Student: The target is a bacterial phosphotyrosine protein phosphatase I domain-containing protein.

Target sequence: MKILFICRGNVGRSQVATELYNQKHPNQASSAGTIVDVPGQKLSERSGATNAIIVMKELSIDMSDNITTQLTQNMLDNYDKVVVMAEPENIPEYLSKSSKFEYWDVLDMRGQDLSITRKLRDQIKELIVQRLD

Starting nanobody, numbered sequentially: EVQLVESGGGLVQPGGSLRLSCTASGMIFSINGMGWYRQAPGNQRELAATIDNRGLILYADSVKGRFTISRDKNTVYLQMNSLKPEDTAVYYCHLRDKGRRPLVKSYWGQGTQVTVSS

Predicted starting complex, target first:
């Protein structure tokens, strides 16, 4: 199943979900953000990505060179499902009205300490198993 | 419409205990989660503890082992033991309600002051 994972900034939640899904389903998921500060920026250059990178390295996954991608409406055409983990005020209407739309209530990793970030990573892993496997 | 009413804040000495409570009332469809955020002067609001409808409990490292969150229907509690001066903050109740909505809706309480001072 081809999945587009979306959060607000494409720095934490959507990047984590994509890597976890692709570990089991190679090359089947991509990610984007609804409001990306600097599209194309490496995660290692984002201070808000530090803990997400650390917790994924604990699972032997290196996200340091991943880039941020700004969501566009046309991207939805290439996927079977679009999973959104952004706060409702940051979700454009074309997403929430799409027949491919699925919402996961996962708190923003940005600004969270390492312990919270690790638990949010594990929550995403569990949601992948429950909702997508 | 949903209202959140917090209680239990106050002034305590270091090492003391407080129990916060927050009751949600109004039209609540399905509580996805309830919890407590706190904000000290000059700082950003941060998560202290939360509990969701799947049994996921999150604690900030700074409160782990000292604070205990629990929920009974529309009421969330925060038992705060071994309080330290750095726990001084306004504590905000937070509710995530979804029900049949396509998206979760967040509600915030007005906040209750907790002051830990000798």
């Amino acid at each position: 199943m081809k999945i587009l994972f979306i959060c607000r900034g494409n720095v934490g939640r959507s990047q984590v979900a994509t890597e976890l899904y692709n570990q089991k389903h190679p090359n089947q998921a991509s990610s984007a953000g609804t409001i990306v500060d600097v599209p194309g920026q490496k995660l290692s250059e984002r201070s808000g990505a530090t803990n997400a990178i650390i917790v994924m390295k604990e699972l032997s996954i290196d996200m340091s060179d991943n880039i941020t991608t700004q969501l566009t409406q046309n991207m939805l055409d290439n996927y079977d499902k679009v999973v959104v983990m952004a706060e409702p005020e940051n979700i454009p209407e074309y997403l929430s009205k799409s027949s491919k739309f699925e919402y996961w209530d996962v708190l923003d990793m940005r600004g969270q300490d390492l312990s919270i970030t690790r638990k949010l990573r594990d929550q995403i892993k569990e949601l992948i198993v429950q909702r997508l496997d | 419409e949903v209202q959140l009413v917090e209680s239990g804040g106050g002034l305590v000495q270091p090492g003391g205990s407080l129990r916060l409570s927050c009751t949600a009332s109004g039209m609540i469809f399905s509580i996805n989660g309830m919890g407590w955020y706190r904000q000290a002067p000059g700082n950003q609001r941060e998560l202290a503890a939360t509990i969701d409808n799947r049994g996921l409990i999150l604690y900030a490292d700074s409160v782990k082992g000292r604070f205990t969150i629990s929920r009974d229907k529309n009421t969330v509690y925060l038992q705060m033991n071994s309080l330290k001066p750095e726990d001084t903050a306004v504590y905000y109740c937070h509710l995530r309600d979804k029900g049949r909505r396509p998206l979760v809706k967040s509600y915030w309480g007005q906040g209750t002051q907790v002051t830990v001072s000798s």

Tutor: The structures and binding changes here are computational predictions, not observations.

Student: I'm worried L58I might wreck binding. Should I be?

Tutor: Binding is predicted to worsen, so the starting design remains our template, the best so far. In the binder's CDR2, Leu58 rests against target Lys119, whereas isoleucine meets target Ile116 instead. Both are hydrophobic, so their different branching may matter.

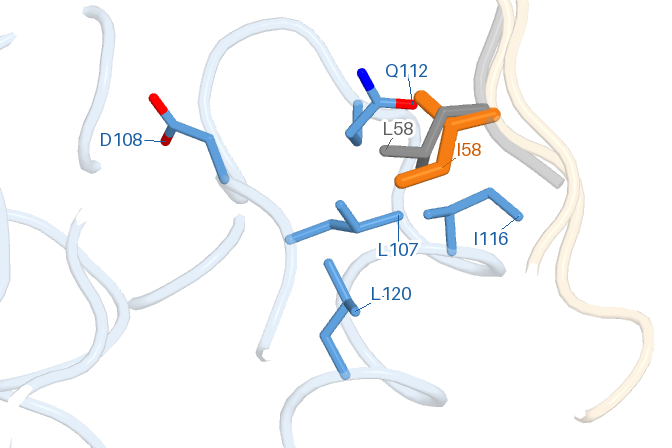
L58I near target Ile116 and Leu120, with the old binder laid onto the new pose (old side chain gray, new orange, target residues blue). These views use one predicted model apiece and draw its polar contacts as dashes; the description keeps to bonds found in a majority of the models.

Student: Compared with the template, does L56V improve binding?

Tutor: No, predicted binding declines, and we keep leucine. Leu56 in CDR2 only grazes target Gln123, yet the shorter valine leaves the binder without a reliable placement. That faint contact hardly explains the loss.

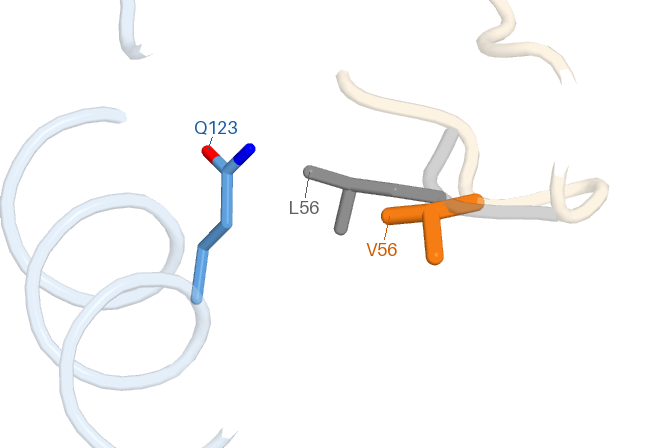
L56V laid onto the earlier pose, beside target Gln123.

Student: How does L58G stack up against the template?

Tutor: Far behind on predicted binding. Glycine removes the side chain that lay against target Lys119, and no dependable pose emerges. Lost packing and a looser backbone could both contribute.

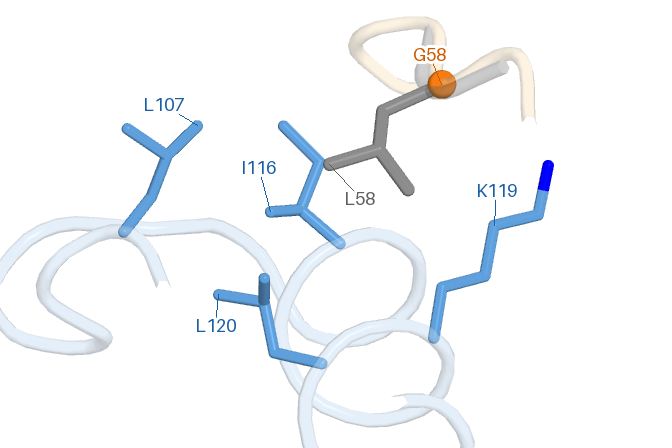
L58G laid onto the earlier pose, near target Ile116, Lys119 and Leu120.

Student: P102G would impair recognition of the target. True?

Tutor: Not true; predicted recognition improves greatly, and this becomes the template. In CDR3, Pro102 brushes target Phe101 and Tyr103. Glycine retains only the light touch on Tyr103, and binder Val104 loses contact with target Pro88. The contacts don't explain the gain; perhaps removing proline's rigid ring lets the loop settle with less strain.

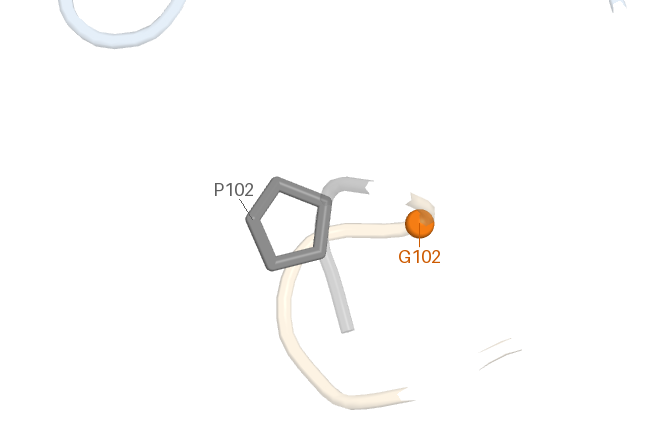
P102G, with no target residue close enough to be drawn.

Student: Should I worry that V104N might spoil binding?

Tutor: Yes, binding is predicted to worsen sharply, so valine stays. Both side chains at this CDR3 position sit against target Tyr103 and Asp105. Asparagine adds a hydrogen bond to Asp105, while binder Arg101 gains one to the backbone of target Ser98. These may not repay the cost of stripping water from a polar amide.

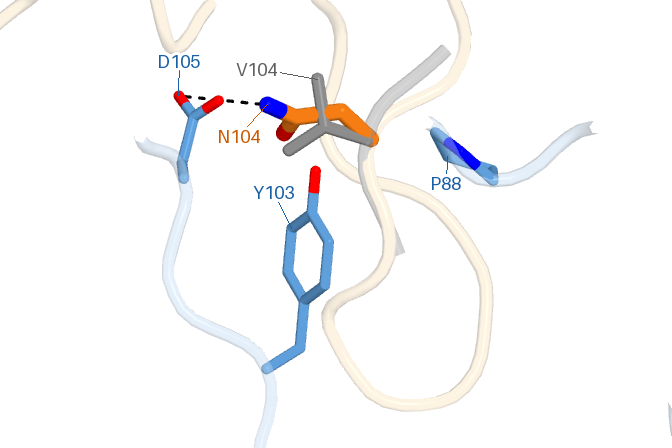
V104N with target Pro88, Tyr103 and Asp105.

Student: Does the L56Q version bind better than the template?

Tutor: No, predicted binding falls steeply. In this template, binder Leu56 leans on target Gln123, but glutamine finds no lasting partner. Binder Ile57 also loses its backbone hydrogen bond to target Lys119, and binder Leu58 parts from target Ile116. Leucine at 56 may help seat this whole stretch.

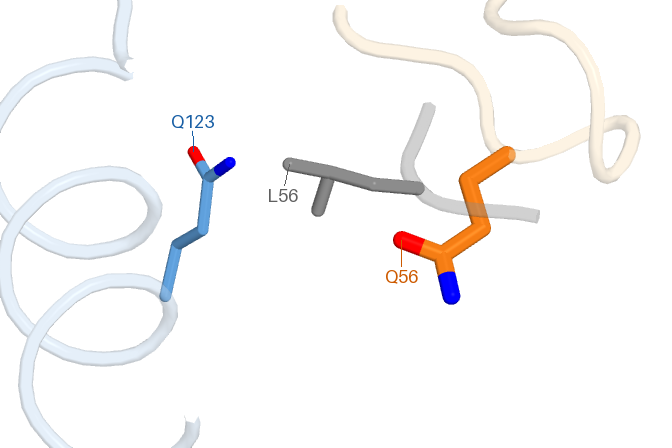
L56Q beside target Gln123.

Student: How does I57L/L58I compare with the template?

Tutor: Ahead in the predictions, so both replacements enter the template. Binder position 57 trades its backbone hydrogen bond to target Lys119 for a glancing contact. Position 58 keeps target Ile116 and Lys119 and adds Leu120, while framework Asp61 gains packing against target Ser115. Fuller hydrophobic contact may help, but L58I alone fared worse on the starting design, and neither replacement can take sole credit.

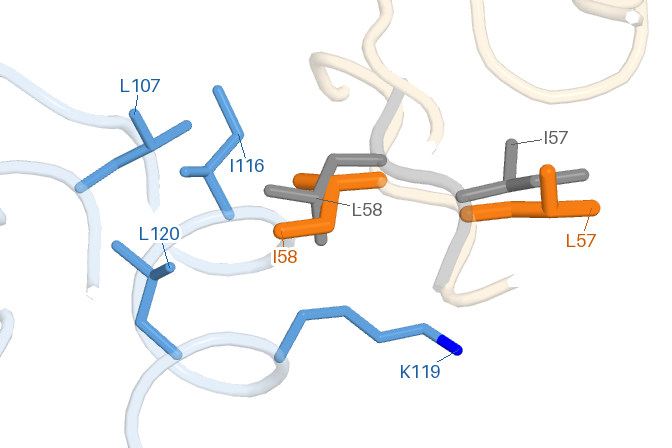
I57L/L58I with target Leu107, Ile116, Lys119 and Leu120.

Student: R54K would impair recognition. True?

Tutor: Not true; predicted recognition stays about steady, and the template is unchanged. Arg54 in CDR2 hydrogen-bonds to target Gln130, which lysine scarcely reaches. That bond seems to contribute little.

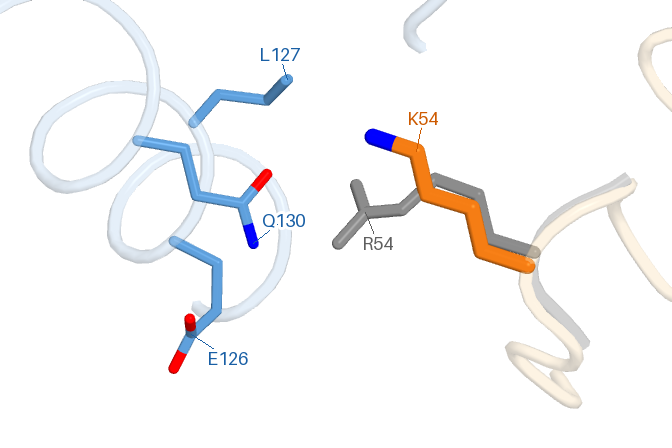
R54K with target Glu126, Leu127 and Gln130.

Student: I'm worried about binding with L57Q/L103G. Should I be?

Tutor: Yes, it is predicted to be far weaker, with no trustworthy pose. Binder Leu57 only skims target Lys119, but Leu103 in CDR3 nestles against target Pro88, Phe101 and Tyr103. Uncovering that hydrophobic patch is a plausible cause, though this step cannot separate the two replacements.

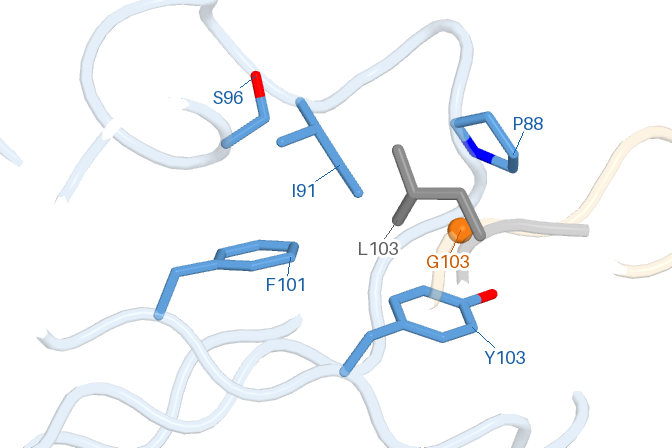
L103G with target Pro88, Phe101 and Tyr103.

Student: Is binding improved over the template with D52A?

Tutor: No, computed binding declines severely. Asp52 in CDR2 makes only slight contact with target Gln123, yet the alanine variant cannot be placed with confidence. The contacts leave this unexplained; aspartate might support the loop's shape.

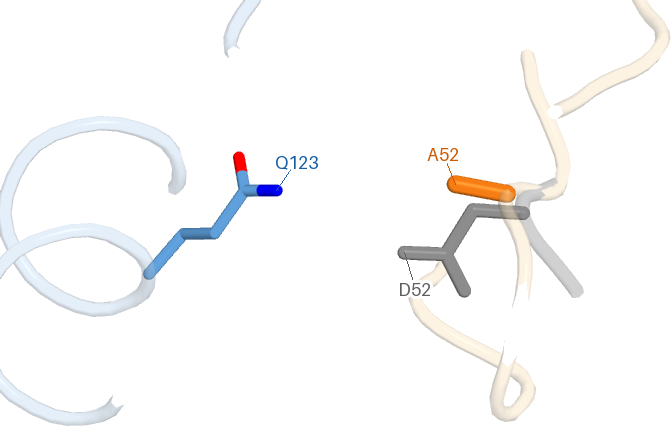
D52A laid onto the earlier pose, beside target Gln123.

Student: Where does Y59V/L103R stand against the template?

Tutor: Far behind on modelled binding, with no reliable pose. Tyr59 in CDR2 lightly touches target Ser115 and Ile116, while binder Leu103 covers target Pro88, Phe101 and Tyr103. Charged arginine probably suits those rings poorly, but losing the tyrosine could also matter.

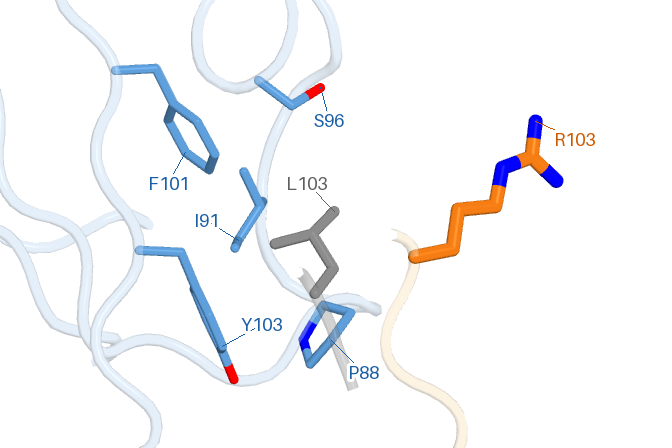
L103R laid onto the earlier pose, near target Pro88, Phe101 and Tyr103.

Student: I58Q would impair recognition. Is that true?

Tutor: True, predicted recognition is badly impaired. Binder Ile58 fits against target Ile116, Lys119 and Leu120. With glutamine, the binder adopts a different pose, where this position meets target Lys2. A polar amide is probably a poor match for the original, largely hydrocarbon surface.

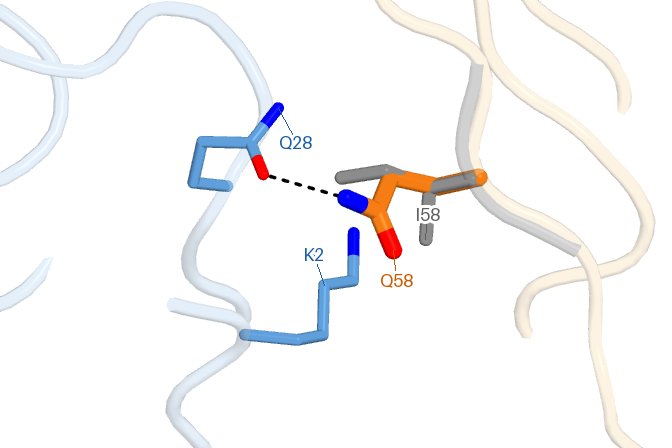
I58Q near target Lys2 and Gln28, with the old binder laid onto the new pose.

Student: Should I fear that R54S might wreck binding?

Tutor: No, it seems to leave predicted binding alone, and the template keeps arginine. Serine gives up the hydrogen bond to target Gln130 and makes no persistent contact. Together with the lysine step, this suggests that neither length nor positive charge is essential here.

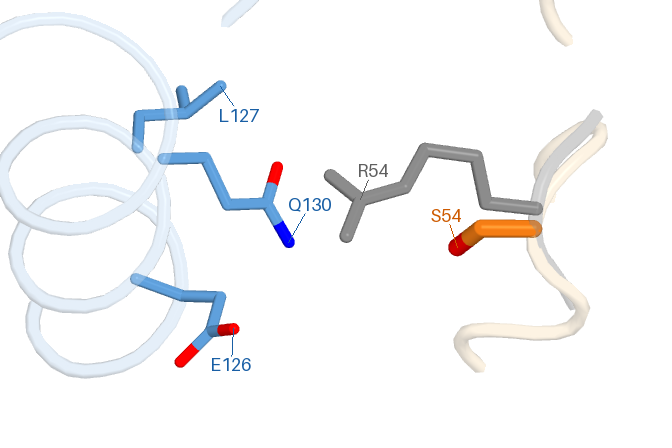
R54S with target Glu126, Leu127 and Gln130.

Student: Compared with the template, does L103I bind better?

Tutor: Yes, predicted binding improves, making this the template. Isoleucine meets the same target residues as leucine, Pro88, Phe101 and Tyr103, and binder Arg101 now also lies against Phe101. Branching nearer the backbone may refine the loop's fit while keeping the patch covered.

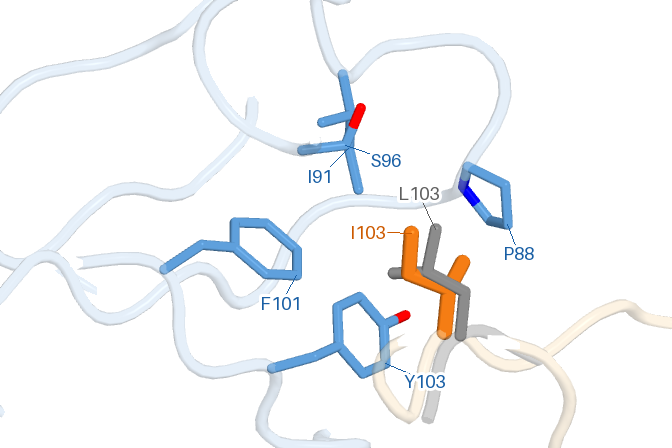
L103I with target Pro88, Phe101 and Tyr103.

Student: How does R101Y stack up?

Tutor: Far behind the template in the predictions. Arg101 in CDR3 hydrogen-bonds to the backbone of target Ser96 and Ser98 and rests on target Phe101. Tyrosine holds no stable contact, probably because its stiff ring cannot reproduce arginine's flexible reach and multiple hydrogen-bond donors.

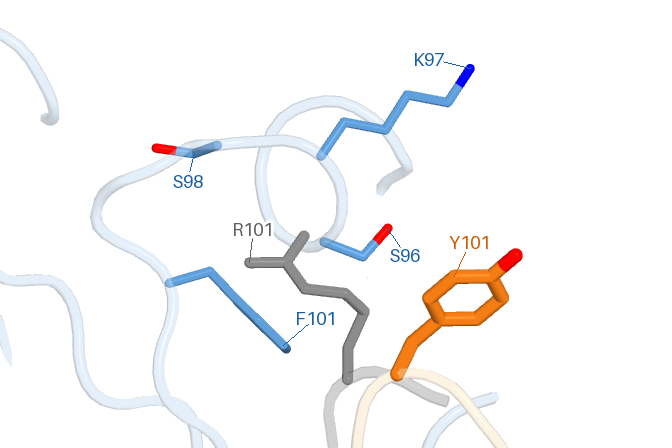
R101Y with target Ser96, Lys97, Ser98 and Phe101.

Student: K105R would impair recognition. True?

Tutor: Not true; predicted recognition is roughly level, so lysine stays. Lys105 in CDR3 just brushes target Pro88. Arginine presses closer, but binder Arg54 loses its hydrogen bond to target Gln130. Neither change appears to matter much.

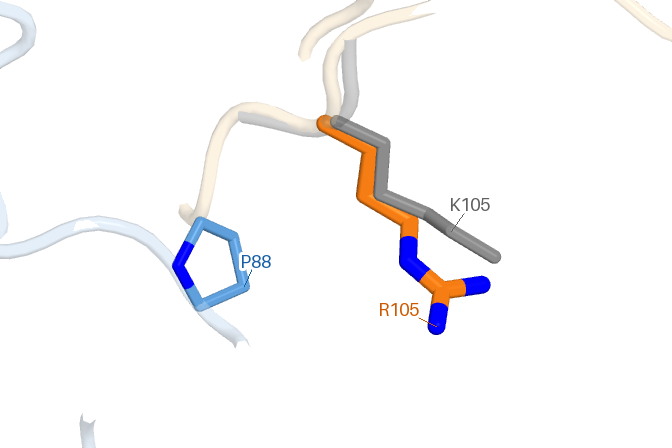
K105R beside target Pro88.

Student: Which design comes out best overall?

Tutor: The one carrying I57L/L58I/P102G/L103I. It is predicted to bind far better than the start, and its interface is modelled with confidence.

Final sequence: EVQLVESGGGLVQPGGSLRLSCTASGMIFSINGMGWYRQAPGNQRELAATIDNRGLLIYADSVKGRFTISRDKNTVYLQMNSLKPEDTAVYYCHLRDKGRRGIVKSYWGQGTQVTVSS

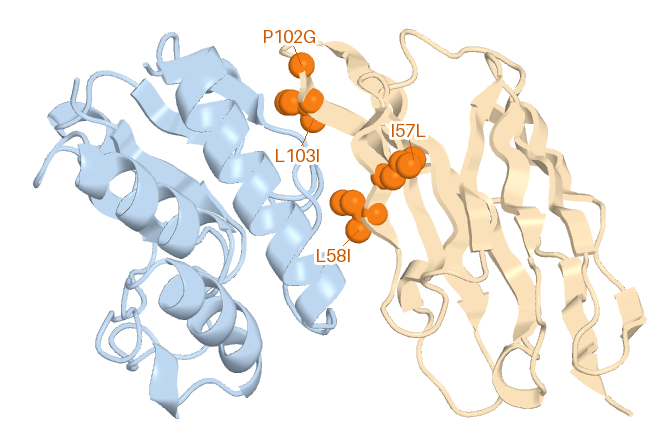
The final complex, with the target pale blue, the binder pale orange and side chains that differ from the start as orange spheres.

Student: What does this target want from a binder?

Tutor: In CDR3, the predictions favor hydrophobic side chains on the target's rings: Ile103 against target Pro88, Phe101 and Tyr103, and Val104 against target Tyr103 and nearby Asp105. They also favor binder Arg101 reaching the target backbone, and glycine over proline at 102.

In CDR2, they favor Leu56 against target Gln123 and a hydrophobic residue at 58 against target Ile116 and Lys119, with isoleucine coming out ahead when paired with binder Leu57. Binder Asp52 is worth keeping despite its sparse contact.

Other modelled contacts go untested by these steps. Target Asp105 takes a salt bridge from binder Arg96 and a hydrogen bond from binder Asn32. In the framework, Leu47 meets target Ile116, while Asp61 and Lys64 hydrogen-bond to target Ser115.

Binder positions 54 and 105 tolerate the replacements tried. The predictions favor avoiding polar amides at 56, 58 and 104, smaller side chains at 52, 56 and 58, and tyrosine at 101. Glycine and arginine at 103 also look unsuitable, though each appears only alongside another replacement.